# Fitting a minibinder to phage shock protein A

A lone proline marks one end of the binding site on bacterial phage shock protein A, just past the turn between two helices. From there runs a strip of aliphatic side chains, bordered by glutamates and asparagines.

Target sequence: MTLKLKLDKAGKSRVDLLARVKLSHDKLKDLRERKASLEARALEALSKNVNPSLINEVAEEIARLENLITAEEQVLSNLEVSRDGVEKSSYSDSAAYRSV

Starting minibinder, 84 residues: SDEEDEEEFLKAADEFLQEILDLIEELKNKDKTKEEYEEAKEEIEELYRDFMEKNKGKRAKSLSVRKAFIQIRLAIAFVKILSA

Here is the predicted structure of the unmutated complex.
């Protein structure tokens, strides 16, 4: 594998990881907004009619959203580690290319 | 064990939630003086603070534990709205 081809592969891999990081951030933003909206609407609904069944249903949905957020936070953390590793490798390869 | 600790937590959380729901019903019926409302609010906030501090390490253990914390937070937020 030529040095040029290796640098091209590293560039594509970095672009792919940056895109995945952005998608994960966008997904987290959406999930957090949905959770906040649900919490606000739940408090409004409870002000009209407080009962254990309503509190239970709302809490289940909020818990489900929190689980999705936690799972996606882990995905993002793993992607950021991978991105940092590729950036470090790309810099090393670029420096070697320039030295040659 | 972790299973026994979780069952004990869920039981304590359900008892606390029921106590908050009973307070909410009392506040809605306006059977108390302003001073009684403030005393009840202060006591519930202290119990909530103690409950959350005692159990803060349990929040991510399971869906049931997370749900119980959310139920209590919603009920406490509503007490604060009624007491405003």
């Amino acid at each position: 594998m030529t040095l040029k081809l290796k640098l091209d592969k590293a560039g594509k891999s970095r672009v792919d990881l940056l895109a995945r990081v952005k998608l994960s951030h966008d997904k987290l933003k959406d999930l957090r907004e949905r959770k906040a909206s649900l919490e606000a609407r739940a408090l409004e609904a409870l002000s009209k009619n407080v009962n254990p069944s309503l509190i239970n249903e709302v809490a289940e949905e909020i818990a489900r959203l929190e689980n999705l957020i936690t799972a996606e936070e882990q995905v993002l953390s793993n992607l950021e580690v991978s991105r940092d590793g590729v950036e470090k490798s790309s810099y090393s390869d670029s420096a070697a290319y320039r030295s040659v | 064990s972790d299973e026994e600790d979780e069952e004990e937590f869920l039981k304590a959380a359900d008892e606390f939630l029921q106590e908050i729901l009973d307070l909410i019903e009392e506040l809605k019926n306006k059977d108390k003086t302003k001073e009684e409302y403030e005393e009840a609010k202060e006591e519930i906030e202290e119990l909530y603070r103690d409950f959350m501090e005692k159990n803060k390490g349990k929040r991510a253990k399971s869906l049931s534990v997370r749900k119980a914390f959310i139920q209590i937070r919603l009920a406490i937020a509503f007490v604060k709205i009624l007491s405003a």

All structures and outcomes here come from prediction, not measurement. Each variant is made from the best design so far, called the working design, and replaces it only if it does better.

## 1. Glutamine 71 to tyrosine

Gln71, on binder helix 3, lies against target Ile55 and Ala59 and hydrogen-bonds to Asn56. The tyrosine variant should bind less tightly than the working design. It has no reliable pose, perhaps because a rigid ring fits poorly so close to the target helix.

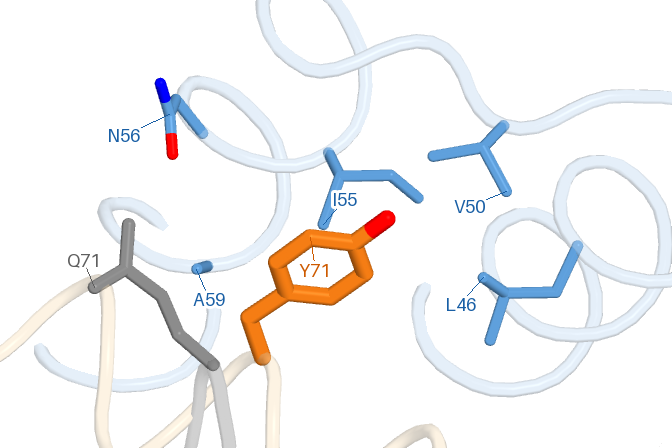
Glutamine 71 (old side chain, gray) to tyrosine (new, orange), with target Ile55, Asn56 and Ala59 in blue. The close-ups each come from a single predicted structure, whose polar contacts are dashed; some don't hold up in repeat predictions, and the text doesn't count them.

## 2. Arginine 73 to lysine, leucine 74 to arginine

On helix 3, Arg73 forms salt bridges with target Glu39 and Glu66 near Lys35, while binder Leu74 meets target Val58 and Ile62. Upon these substitutions, the complex is predicted to form far less readily. Its geometry is uncertain. Burying a charge in the aliphatic strip is a likely cost, though neither substitution is tested alone.

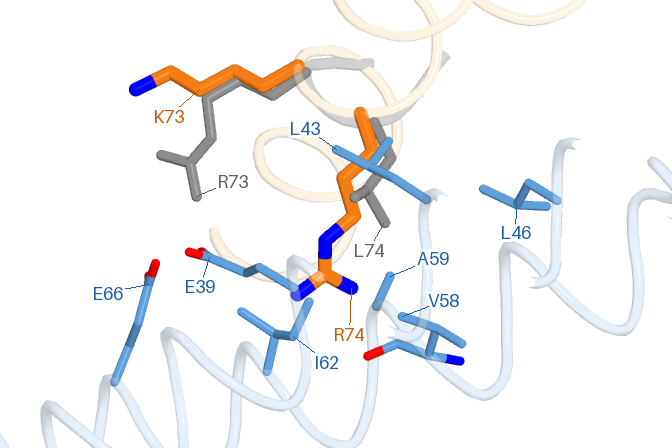
Arginine 73 to lysine and leucine 74 to arginine, overlaid on the earlier pose beside target Glu39, Val58, Ile62 and Glu66.

## 3. Glutamate 25 to aspartate, lysine 67 to histidine

Glu25, on helix 1, has no steady partner. Lys67, on helix 3, hydrogen-bonds to target Asn56 and lies along Ala59 and Glu60. With both substitutions in place, predicted binding falls. No clear pose emerges, and histidine may lack lysine's reach and charge.

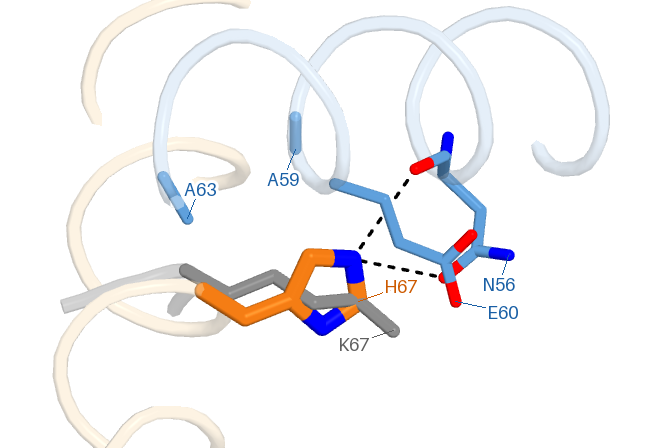
Lysine 67 to histidine, with target Asn56, Ala59 and Glu60.

## 4. Alanine 60 to aspartate

Ala60 sits in a binder loop without lasting target contact. Against the working design, the variant roughly ties on predicted affinity. Aspartate finds no partner either, which probably explains the tie, and it is not kept.

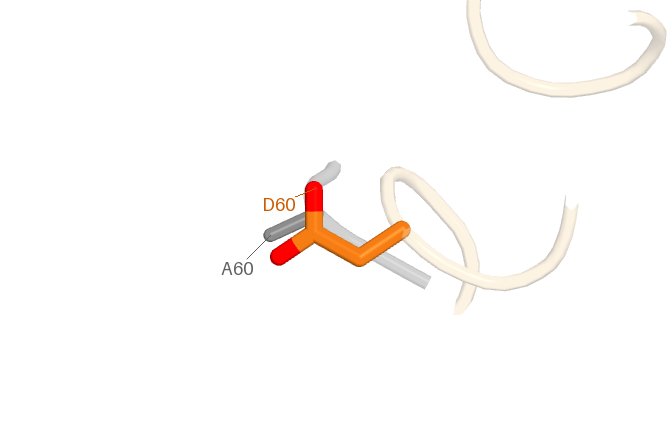
Alanine 60 to aspartate, with no target residue nearby.

## 5. Leucine 21 to asparagine

Leu21, on helix 1, rests on the target's proline, Pro52. The asparagine variant should bind less tightly. Its placement is unresolved, but a small polar amide plausibly covers the proline ring less well.

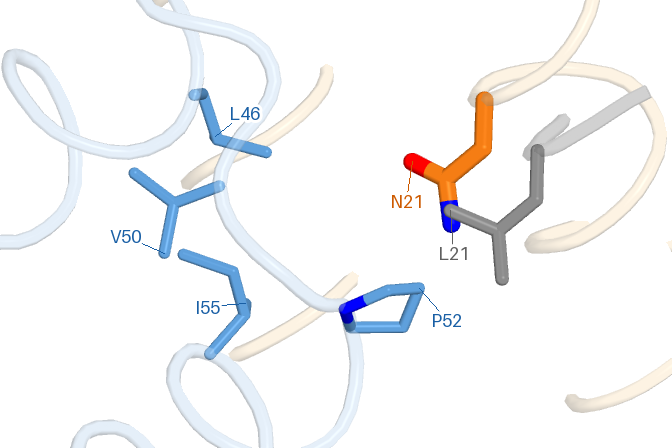
Leucine 21 to asparagine, with target Val50, Pro52 and Ile55.

## 6. Arginine 66 and lysine 67 to glutamate

Binder Arg66, on helix 3, touches target Ala63, pairs with Glu66 and hydrogen-bonds to Asn67. Binder Lys67 spans target Asn56, Ala59 and Glu60. Upon this double charge reversal, the modelled complex forms less readily. There is no dependable pose, and repulsion from the target's glutamates is a reasonable explanation.

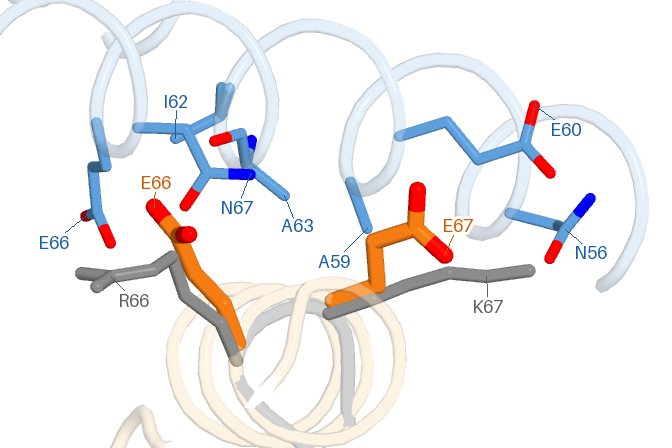
Arginine 66 and lysine 67 to glutamate, overlaid on the earlier pose beside target Asn56, Glu60, Glu66 and Asn67.

## 7. Arginine 66 to isoleucine

Here Arg66 changes alone, opposite target Ala63, Glu66 and Asn67. With isoleucine in place, computed binding falls. The pose is uncertain. Isoleucine offers no polar bonds, and its branching next to the backbone may suit this helical position poorly.

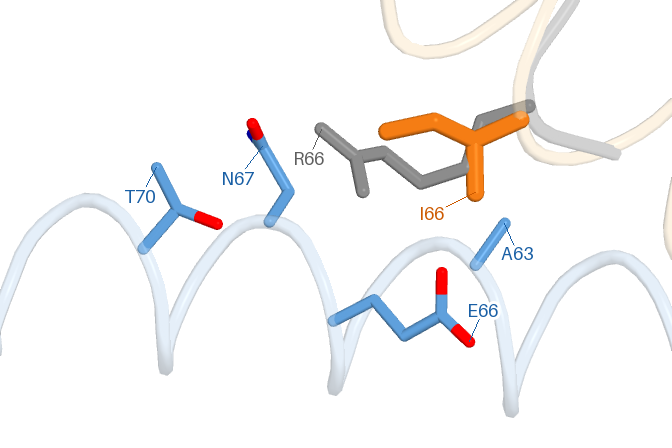
Arginine 66 to isoleucine, with target Ala63, Glu66 and Asn67.

## 8. Lysine 67 to arginine, alanine 77 to leucine

Lys67 contacts target Asn56, Ala59 and Glu60, while Ala77, farther along helix 3, grazes target Leu43. Against the working design, the variant loses on predicted affinity. It cannot be placed reliably, and either larger side chain could crowd the interface.

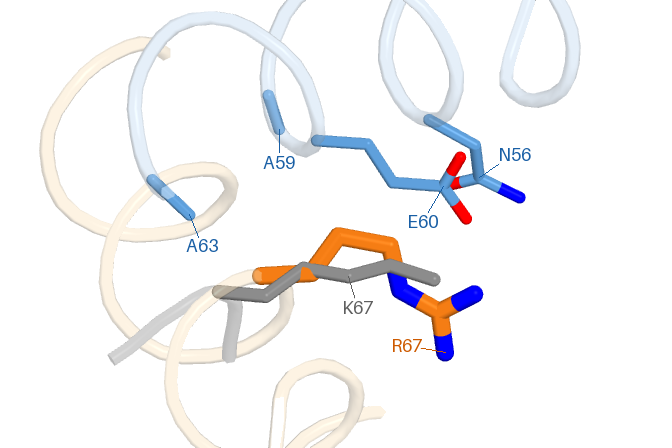
Lysine 67 to arginine, with target Asn56, Ala59 and Glu60.

## 9. Arginine 66 to lysine, isoleucine 70 to valine

Arg66 faces target Ala63, Glu66 and Asn67. One turn along, binder Ile70 covers target Ala59, Ile62, Ala63 and Glu66. This variant should bind more tightly, and it becomes the working design.

Lys66 keeps the hydrogen bond to target Asn67 without the salt bridge, and Val70 retains target Ala59, Ile62 and Ala63. Binder Leu74 gains target Glu39 and Ala42, and binder Phe78 gains target Leu43, while binder Ile24 and Phe78 leave target Val50. Together, the smaller side chains may let helix 3 settle differently.

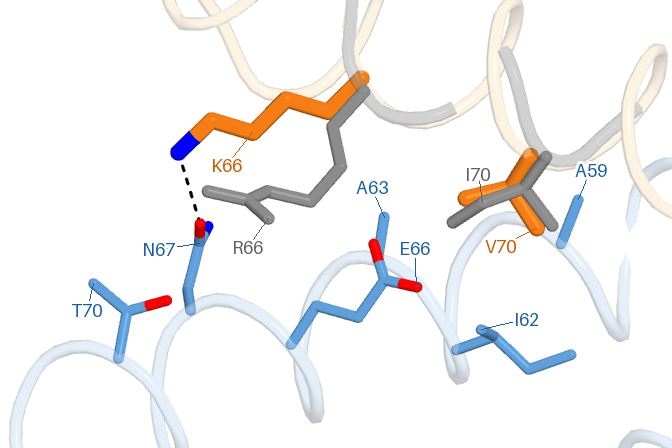
Arginine 66 to lysine and isoleucine 70 to valine, with target Ala59, Ile62, Ala63 and Asn67.

## 10. Lysine 32 to leucine

Lys32 lies in a binder loop with no steady target contact. Upon substitution, the complex is expected to form more readily, so Leu32 is kept. Leucine also makes no lasting contact, and binder Phe78 loses target Leu43. The contacts do not explain this gain.

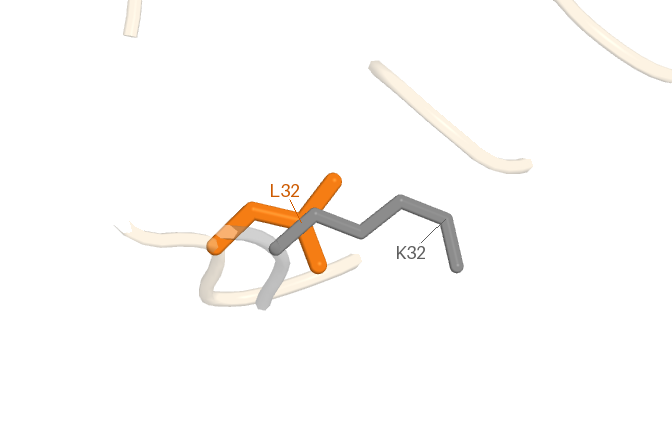
Lysine 32 to leucine, with no target residue nearby.

## 11. Valine 70 to isoleucine, alanine 77 to valine

Val70 sits on target Ala59, Ile62 and Ala63, and binder Ala77 brushes target Leu43. With both substitutions in place, predicted binding falls sharply. Yet Ile70 keeps those partners, Val77 presses on target Leu43, and binder Glu25 and Gln71 add packing against target Val50 and Asn56, respectively. Contacts alone do not explain the loss; the added bulk may strain the fit.

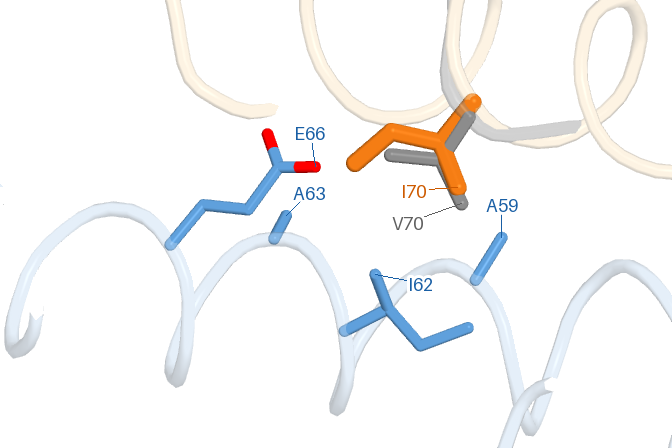
Valine 70 to isoleucine, with target Ala59, Ile62 and Ala63.

## 12. Lysine 66 to valine, valine 70 to threonine

Lys66 touches target Ala63 and hydrogen-bonds to Asn67, while binder Val70 covers target Ala59, Ile62 and Ala63. Against the working design, the variant loses heavily on predicted affinity.

Val66 meets target Ala63 and Glu66 but drops Asn67, and binder Thr70 loses target Ala63. Among other shifts, binder Leu21 leaves target Val50, and binder Lys28 loses its hydrogen bond to the backbone of target Leu46. A hydroxyl in a nonpolar patch and a branched residue at 66 may both contribute.

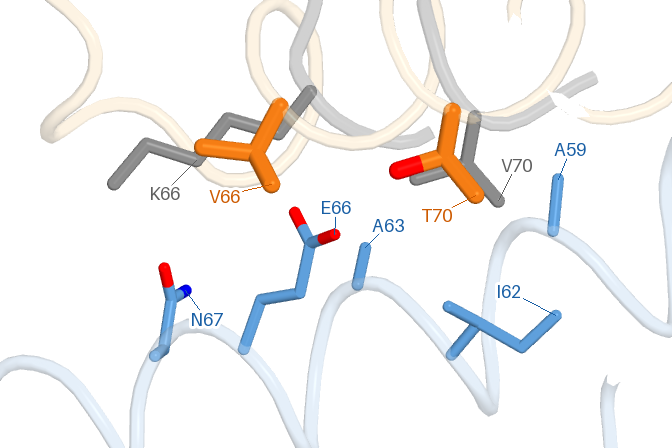
Lysine 66 to valine and valine 70 to threonine, with target Ile62, Ala63, Glu66 and Asn67.

## 13. Lysine 66 to alanine, leucine 74 to isoleucine

Lys66 contacts target Ala63 and Asn67, and binder Leu74 reaches target Glu39, Ala42 and Ile62. The variant should bind about as well as the working design, and is not adopted. Ala66 only skims target Ala63, Ile74 keeps just target Ala42, and binder Phe78 regains target Leu43. The hydrogen bond from position 66 seems dispensable, unless the other changes compensate.

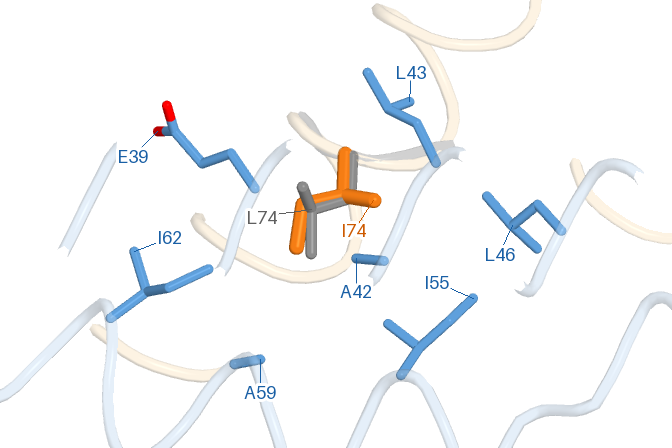
Leucine 74 to isoleucine, with target Glu39, Ala42 and Ile62.

## 14. Leucine 17 to phenylalanine, phenylalanine 78 to isoleucine

Leu17, on helix 1, has no steady partner, while Phe78, on helix 3, lies against target Leu46 and Ser47. Upon these substitutions, the modelled complex forms more readily, and both are carried forward.

Both new residues reach target Ile55, and Ile78 retains target Leu46. Among other shifts, binder Arg73 gains a salt bridge to target Glu39, while binder Leu21 and Lys28 lose contacts. Enclosing target Ile55 from two helices may account for the gain.

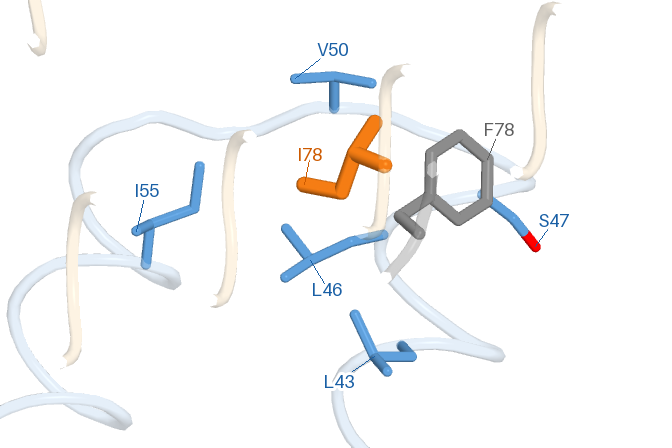
Phenylalanine 78 to isoleucine, with target Leu46, Ser47 and Ile55.

## 15. Tyrosine 37 to lysine, glutamine 71 to methionine

Tyr37, on helix 2, makes no lasting target contact. Gln71 hydrogen-bonds to target Asn56 and touches Ala59. With both substitutions in place, predicted binding rises, and both join the working design. Met71 gives up the hydrogen bond but lies across target Ile55, Asn56 and Ala59. Its flexible nonpolar chain probably fits where tyrosine does not, although Lys37, still without a partner, could help indirectly.

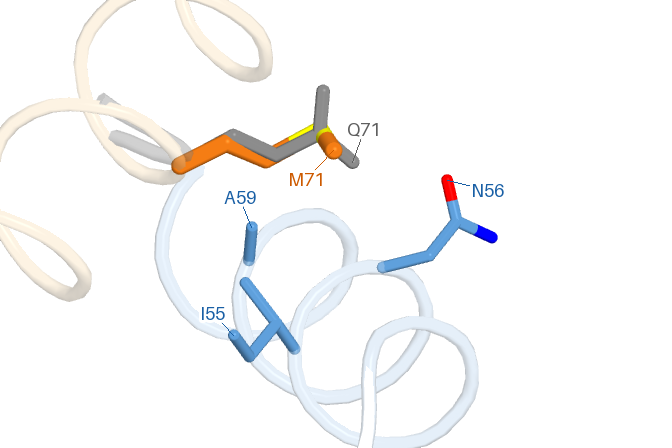
Glutamine 71 to methionine, with target Ile55, Asn56 and Ala59.

## 16. Leucine 74 to phenylalanine, isoleucine 81 to leucine

Leu74 now contacts target Glu39, Leu43, Ala59 and Ile62. Ile81, late in helix 3, just reaches target Leu43 and Ser47. Against the working design, the variant loses on computed affinity. Phe74 adds target Ala42 and Val58 but loses Ala59, and binder Leu81 rests on target Leu43. The ring may be too bulky between the target helices, though its effect is not isolated.

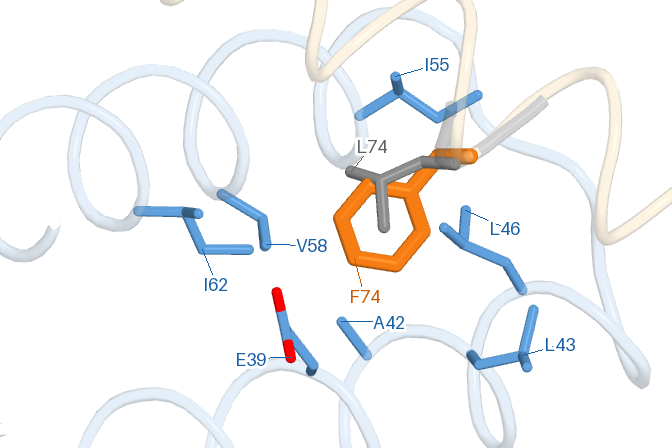
Leucine 74 to phenylalanine, with target Ala42, Leu43, Val58 and Ile62.

## 17. Phenylalanine 17 to lysine, leucine 74 to glycine

Phe17 covers target Ile55, and binder Leu74 spans target Glu39, Leu43, Ala59 and Ile62. This variant should bind far less tightly. No credible pose remains, probably because two hydrophobic anchors disappear and glycine loosens helix 3.

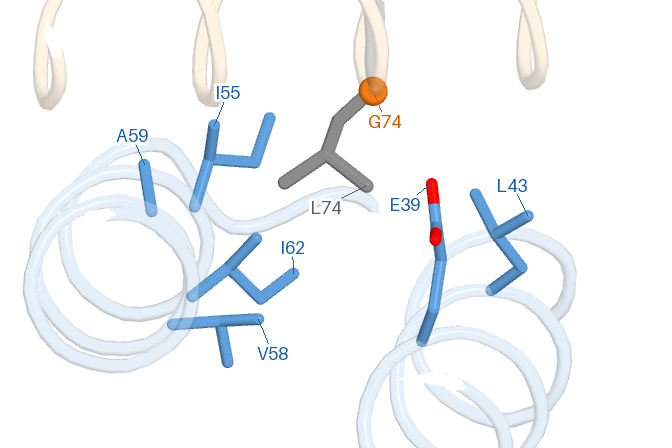
Leucine 74 to glycine, overlaid on the earlier pose beside target Glu39, Leu43, Ala59 and Ile62.

## What the target wants

Variant 15 is the best overall and is predicted to bind far better than the start. It carries Phe17, Leu32, Lys37, Lys66, Val70, Met71 and Ile78.

Final sequence: SDEEDEEEFLKAADEFFQEILDLIEELKNKDLTKEEKEEAKEEIEELYRDFMEKNKGKRAKSLSVKKAFVMIRLAIAIVKILSA

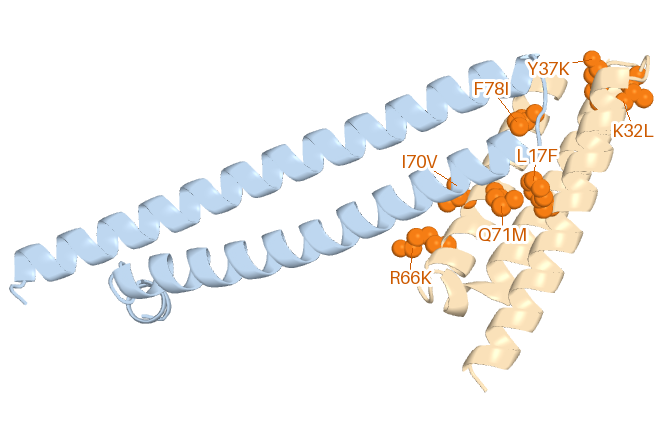
The final complex, with the target pale blue, the binder pale orange and side chains that differ from the start as orange spheres.

The predictions favor a helix 3 face of moderately sized nonpolar residues: compact valine at 70, flexible methionine at 71, leucine at 74 bridging both target helices, alanine at 77 and isoleucine at 78. From helix 1, Phe17 and Leu21 cover target Ile55 and Pro52. Many of these preferences rest on paired substitutions, so individual credit is uncertain.

Along the edges, the predictions favor positive side chains: binder Lys67 at target Asn56 and Glu60, binder Arg73 between target Glu39 and Glu66, and, less strictly, binder Lys66 at target Asn67. They argue against acidic residues at binder 66 and 67, isoleucine or valine at 66, polar replacements at 21, 70 or 74, glycine at 74, aromatic rings at 71 or 74, and added bulk at 70 and 77.